# Supplementary Note: Residue Changes in a Minibinder for a DUF167 Domain-Containing Protein

The target is a DUF167 domain-containing protein from Rubrobacter.

Target sequence: MDEGFLLEAGDGGTLLRVHVSPGSGRSRIAGSYGGNALKVRVGAPPTQGRANAELRRFVAGLLGMKPSDVELVRGSSAREKVLFLKGVEPEGVAGAFDEYLRGG

Starting binder sequence: DYLRRLRRSPRLREIIREYRRRLRRRRPRNLREQGRAFREELRAAFREVLGPDAPQTPEEQDQLARQYALNQYLELLLLRFFQNQ

Every structure and every outcome described here is a computed prediction, not a laboratory measurement.

## L70I

The first design changes L70, in the binder's helix 4, to isoleucine. It ranks higher than the starting design, so L70I is carried forward in the new reference. L70 packs against the target's P90 and E91; I70 keeps both contacts and adds A94. The likely reason is that a similar-sized, equally nonpolar side chain with a different branching shape fits this helical surface a little more fully.

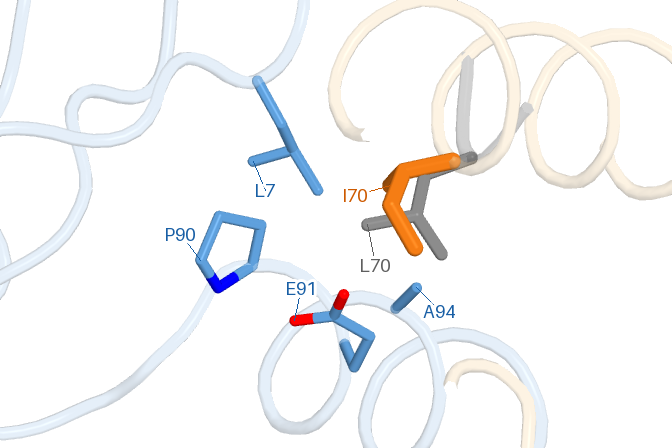
Close-up of L70I, with the old side chain in gray, the new one in orange and the target's P90, E91 and A94 among the residues in blue. Here and below, any dashes link polar atoms that lie close in one sampled model; the discussion ignores those that don't recur across predictions.

## L64E

This change replaces L64, in helix 4, with glutamate. The design is predicted to bind worse than the reference, which stays as it was. In the reference, L64 packs on the target's F5, an aromatic residue in a loop. E64 makes only marginal contact with it. A charged side chain is probably a poor partner for an aromatic ring that had a greasy neighbor.

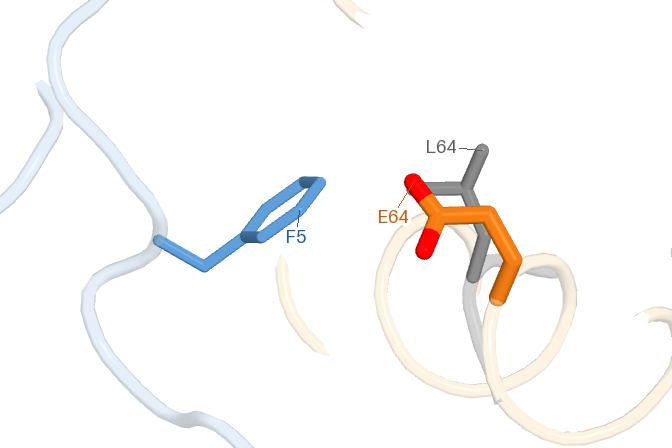
Close-up of L64E beside the target's F5.

## Y68M

Here Y68, one helical turn on from L64, becomes methionine. Predicted affinity is essentially unchanged, and the reference is kept. Both the tyrosine and the methionine pack on the target's F5, which may be why the swap matters so little: each offers a large, mostly nonpolar surface. Elsewhere, the binder's R4 gains a salt bridge with the target's E3, while R80 comes close to R102, a like charge.

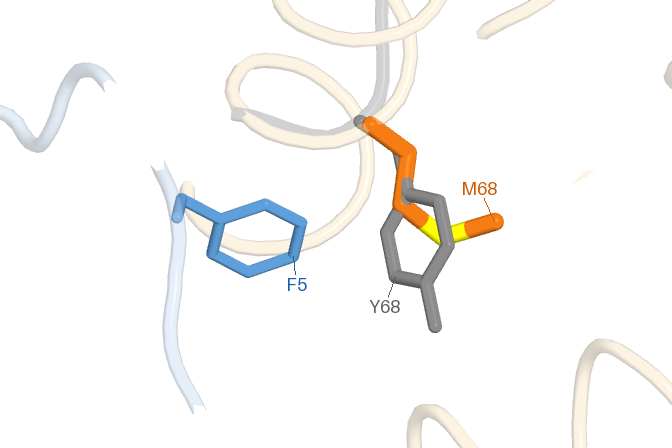
Close-up of Y68M beside the target's F5.

## L3Y/L74V

Two changes are made together: L3 in helix 1 becomes tyrosine, and L74 in helix 4 becomes valine. The pair ranks level with the reference and is not carried forward. L3 touches only the target's F5, whereas Y3 reaches E3, G4, F5 and N36. At the other site, V74 still packs on A94 and F97 but trades L7 for L6. The wider reach of Y3 brings no predicted gain here, and the contacts do not explain why.

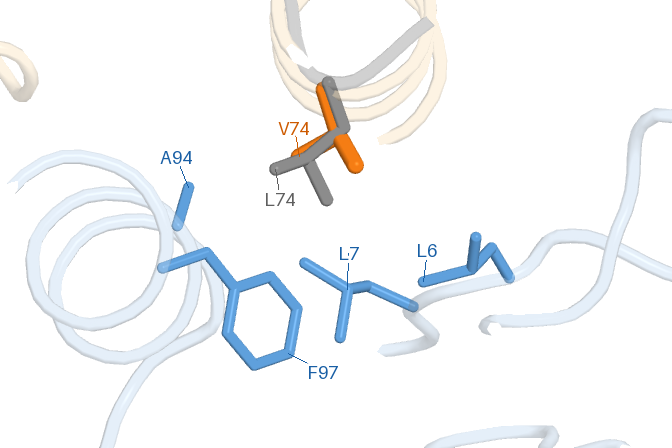
Close-up of L74V with the target's L6, L7, A94 and F97.

## R27A

R27, in a binder loop, is cut back to alanine. The design is predicted to bind about as well as the reference, which remains in place. R27 forms a salt bridge with the target's D98 and packs on R102, whose like charge lies close by. A27 has no steady contact with the target. The lost attraction to D98 may be offset by relief from R102, and the binder's R7 also gains a salt bridge with E3.

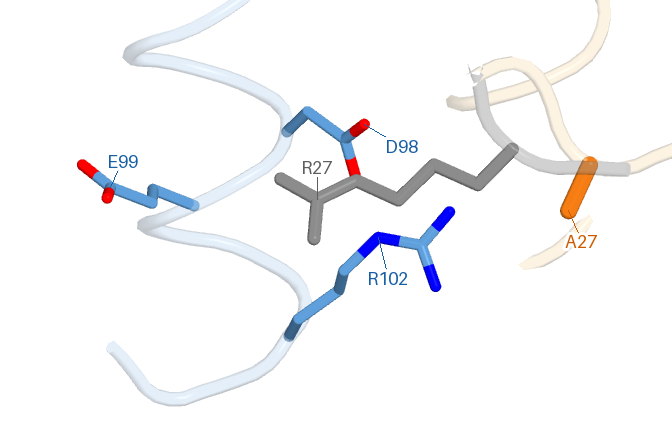
Close-up of R27A with the target's D98, E99 and R102.

## N71R/F81Y

Both changes fall in helix 4: N71 becomes arginine and F81 becomes tyrosine. No clear shift in predicted affinity follows, and the reference stands. The side chain of N71 hydrogen-bonds to the backbone of the target's L6 and L7 and packs on F5. R71 keeps F5, bonds instead to the backbone of G4, and forms a salt bridge with D2. Y81 still packs on L101 but gives up R102. New polar contacts plausibly compensate for those lost.

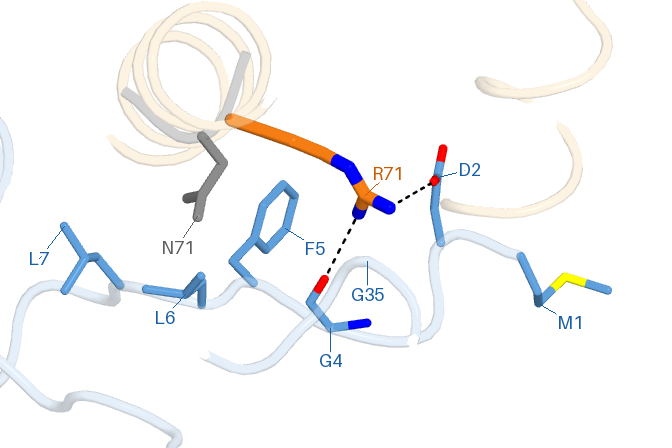
Close-up of N71R with target residues including D2, G4, F5, L6 and L7.

## Q63R/N71R

This design places arginine at two helix 4 positions, Q63 and N71. It ranks far lower than the reference, which is retained. Q63 packs on the target's A9 and hydrogen-bonds to its backbone, while N71 bonds to the backbone of L6 and L7. With both changes, the model no longer places the binder with any confidence, so the new side chains have no contacts worth interpreting. Two added positive charges on one helix face may be hard to accommodate, but the pair does not show which change matters more.

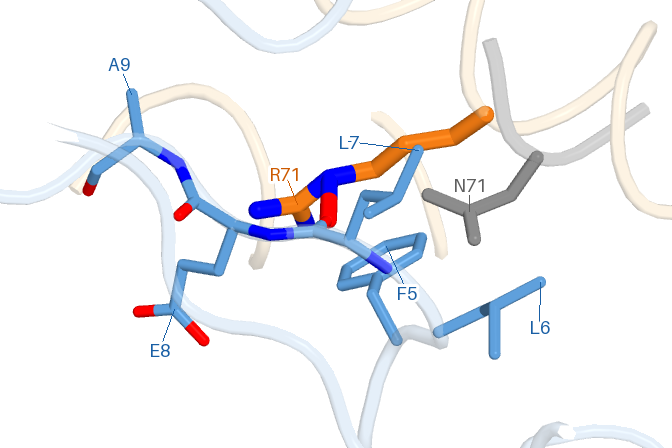
Close-up of N71R with the target's F5, L6, L7, E8 and A9.

## A69F/N71R

A69 becomes phenylalanine and N71 becomes arginine, again in helix 4. The complex is predicted to be strongly destabilized relative to the reference, which does not change. A69 has no steady contact with the target, while N71 holds the backbone of L6 and L7. Once more the predicted placement is too uncertain to read contacts from. Two much larger side chains so close together could crowd the interface, though their separate effects cannot be told apart.

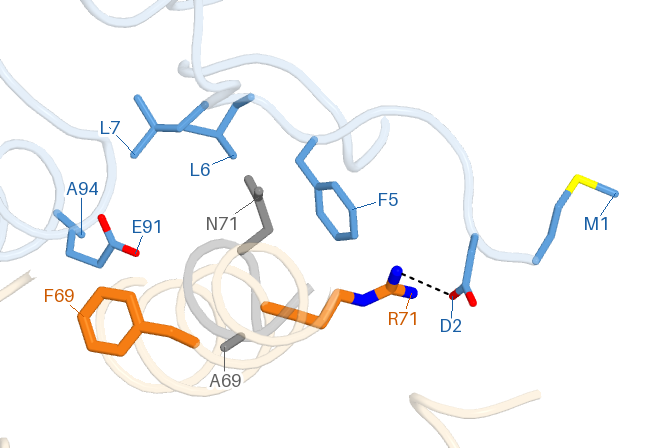
Close-up of A69F and N71R with target residues including D2, F5, L6, L7, E91 and A94.

## R7M/R66E

R7 in helix 1 becomes methionine, and R66 in helix 4 becomes glutamate. The design is predicted to bind far worse, leaving the reference as it was. R66 forms salt bridges with the target's E89 and E91; E66 instead sets a negative charge near E91. M7 exchanges a hydrogen bond to the backbone of D2 for packing on F5. The binder's R27 also loses D98 and R102. Charge repulsion at position 66 is a reasonable suspect, but the two changes are not separated.

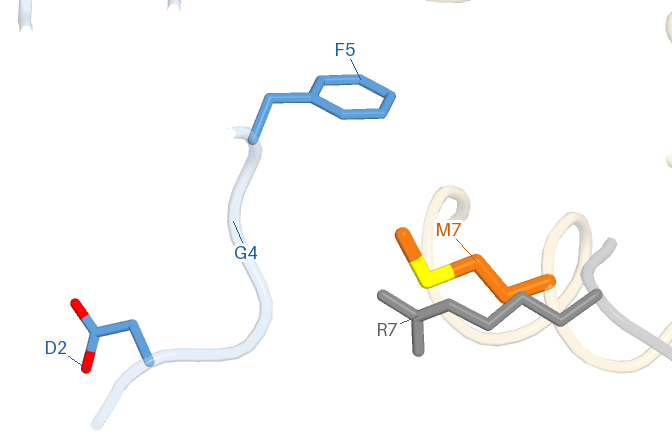
Close-up of R7M with the target's D2, G4 and F5.

## N30S/Q63R

N30, in a loop, becomes serine, and Q63 becomes arginine. The outcome is a near tie with the reference, which is kept. Neither N30 nor S30 has a steady target contact. R63 loses the hydrogen bond to the backbone of the target's A9 but still packs on that residue, and the binder's R4 and R7 both gain salt bridges with E3. The added attraction to E3 may make up for the missing bond.

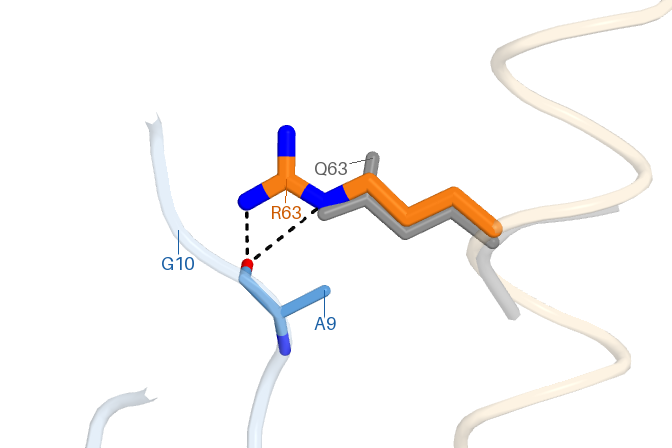
Close-up of Q63R with the target's A9 and G10.

## L64Q

L64 is changed again, this time to glutamine. The design ranks lower, and the reference holds. L64 packs on the target's F5; Q64 has no steady contact with the target at all. Since glutamine carries no charge, the result suggests that polarity alone is enough to weaken this spot beside an aromatic ring.

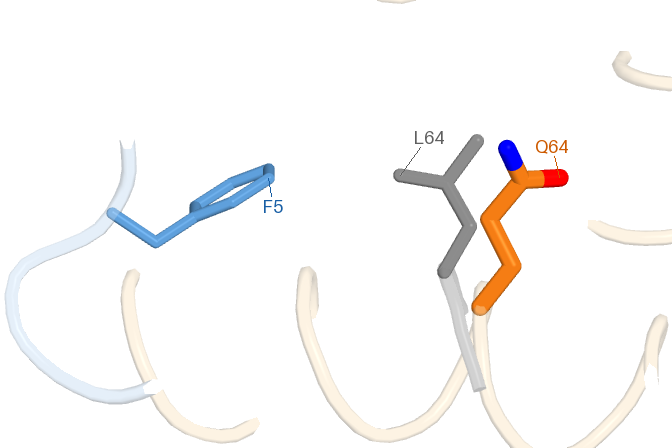
Close-up of L64Q beside the target's F5.

## L3Y/F82E

L3 becomes tyrosine, and F82, near the end of helix 4, becomes glutamate. The pair is predicted to stabilize the complex, and both changes pass into the new reference. Y3 extends contact from the target's F5 to E3, G4 and N36. F82 packs on I29, A30, G31 and L101; E82 keeps only G31 but hydrogen-bonds to the backbone of S32. That polar bond may repay the lost nonpolar packing, although the credit cannot be divided between the two sites. The gain comes even though R27 loses its contacts with D98 and R102.

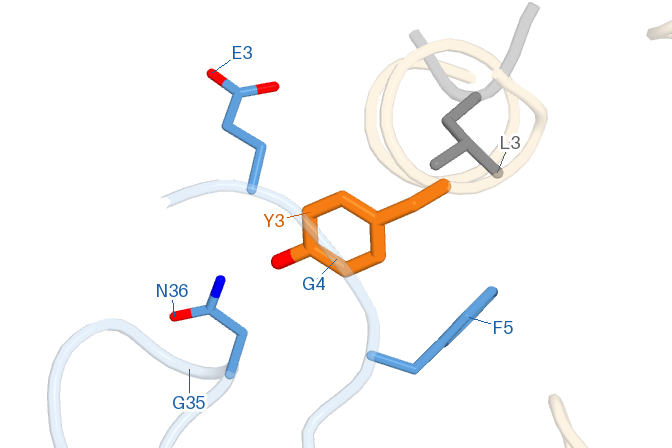
Close-up of L3Y with the target's E3, G4, F5, G35 and N36.

## I16S/L74V

I16 in helix 2 becomes serine, and L74 becomes valine. Predicted affinity increases, and both changes join the reference. Position 16 has no steady target contact before or after. V74 keeps the target's L6 and F97 and takes up A94 in place of L7, so a smaller nonpolar side chain still suits this greasy patch. The binder's R27 also regains its salt bridge with D98. Which change drives the gain is not resolved.

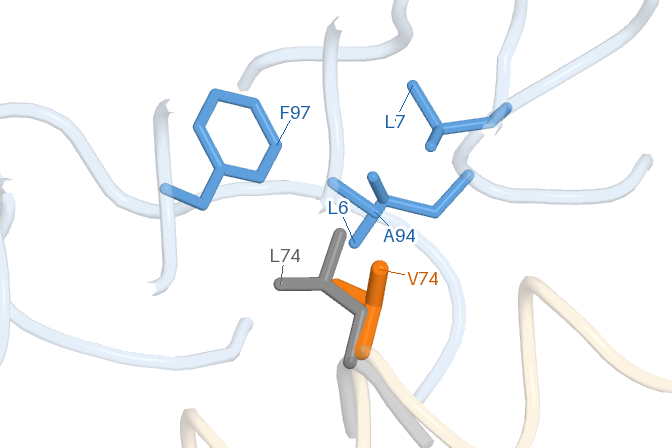
Close-up of L74V with the target's L6, L7, A94 and F97.

## Q63H

Q63 becomes histidine. The design performs on a par with the reference, which is unchanged. In this reference, Q63 only grazes the target's A9, and H63 does the same. With so little contact at stake, a swap between two polar side chains would be expected to have little effect.

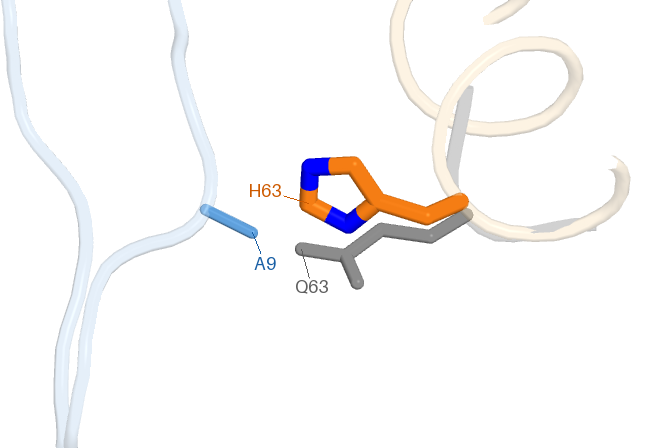
Close-up of Q63H beside the target's A9.

## L12I/Q34E

L12 in helix 2 becomes isoleucine, and Q34 in helix 3 becomes glutamate. The design ranks higher, and both changes enter the reference. Neither position has a steady target contact in either form. Elsewhere, the side chain of Y3 gains a hydrogen bond to the backbone of the target's G35, L64 packs on F5 and Y73 packs on D98, while I70 loses A94. Any benefit is therefore indirect, and the contacts do not reveal how it arises.

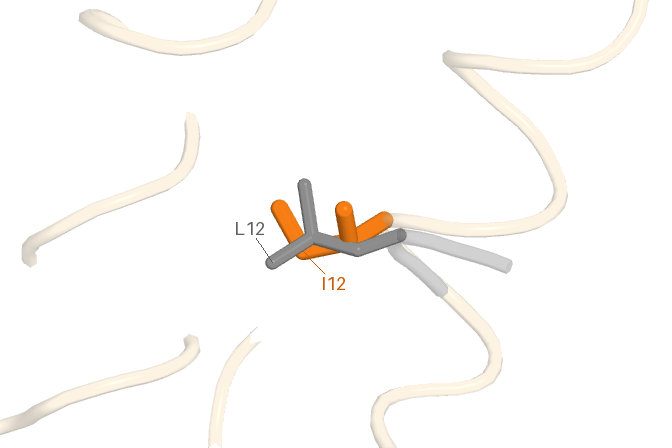
Close-up of L12I, with no target residue close enough to be drawn.

## R66F/L78F

Two helix 4 residues, R66 and L78, both become phenylalanine. The design is predicted to bind worse, so the reference is not replaced. R66 forms salt bridges with the target's E89 and E91; F66 merely packs on E91. F78 keeps G31, S32 and L38 and adds I29, F97 and L101, yet this broader packing does not rescue the design. Losing a positive charge beside two acids is a likely contributor, with the caveat that the changes come together.

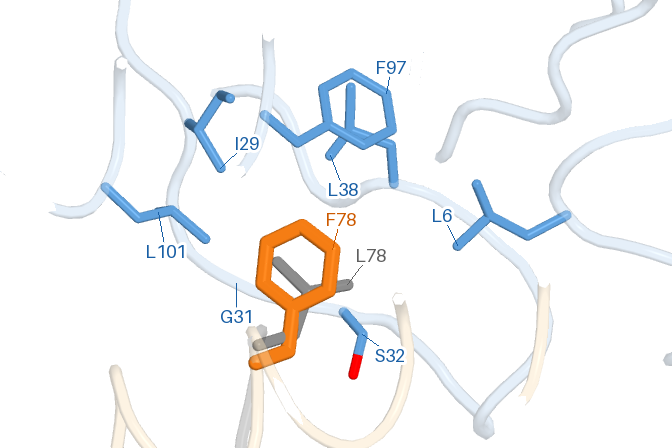
Close-up of L78F with target residues including I29, G31, S32, L38, F97 and L101.

## R7Q

R7 becomes glutamine. Predicted affinity holds steady, and the reference is retained. R7 only brushes the target's G34 and G35 in this reference, and Q7 has no steady contact. The side chain probably contributes little here, so removing its charge costs little.

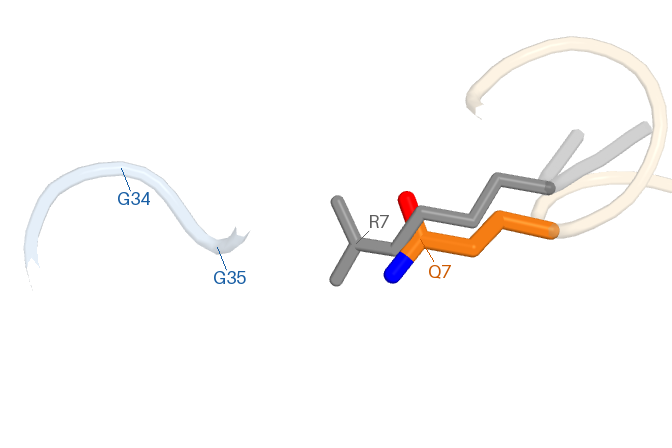
Close-up of R7Q with the target's G34 and G35.

## R27Y/L77F

R27 becomes tyrosine, and L77 in helix 4 becomes phenylalanine. The complex is predicted to be destabilized, and the reference stays. R27 forms salt bridges with the target's D98 and E99; Y27 packs on D98 and R102 without them. F77 keeps F97 and D98 and adds A94 and L101, but the binder's N71 loses L7 and V74 loses F97. The bulkier aromatics may disturb neighboring packing, though neither change can be blamed alone.

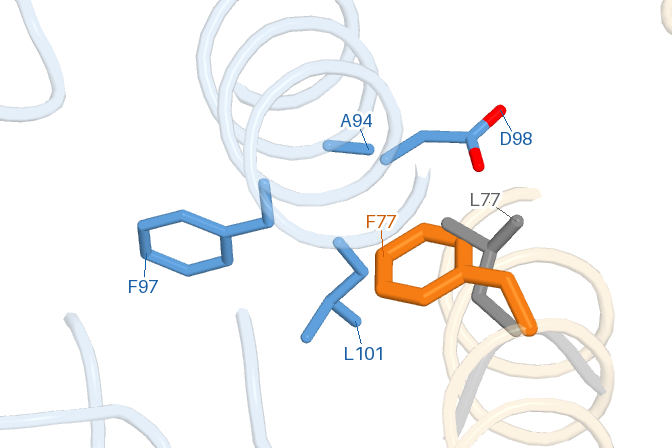
Close-up of L77F with the target's A94, F97, D98 and L101.

## Final design

The best design is the reference that carries L3Y, L12I, I16S, Q34E, L70I, L74V and F82E. It ranks far higher than the starting design, and its predicted interface is confident.

Final binder sequence: DYYRRLRRSPRIREISREYRRRLRRRRPRNLREEGRAFREELRAAFREVLGPDAPQTPEEQDQLARQYAINQYVELLLLRFEQNQ

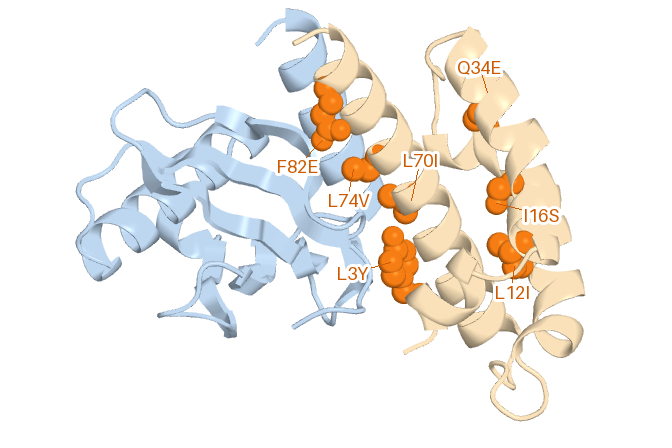
The whole final complex, with the target in pale blue, the binder in pale orange and the side chains that differ from the start as orange spheres.

## What this target wants from a binder

The predictions favor a binder whose helix 4 carries most of the interface, supported by helix 1 and a few arginines. Position 64 gives the clearest lesson: it wants a nonpolar side chain against the target's F5, since glutamate and glutamine each fare worse alone. Position 68 also meets F5 but accepts either tyrosine or methionine. Isoleucine is favored at 70, and valine serves well at 74, at least alongside other changes.

The target's E89 and E91 appear to want a positive charge at 66; both replacements there fare worse, though each comes with a second change. R27 also faces acids, yet alanine is tolerated there, so its salt bridges seem helpful at most. Position 7 tolerates glutamine.

Asparagine at 71 suits the backbone of L6 and L7. Arginine there is tolerated in one pairing and accompanies severe losses in two others, so it is a risk rather than a proven fault. Position 63 accepts histidine, and arginine in one pairing. Tyrosine at 3 and glutamate at 82 are favored together, with polar bonds near G35 and S32, but their separate worth is untested. What to avoid, on these predictions, is polarity against F5, negative charge near E89 and E91, and the assumption that more aromatic bulk in helix 4 means tighter binding.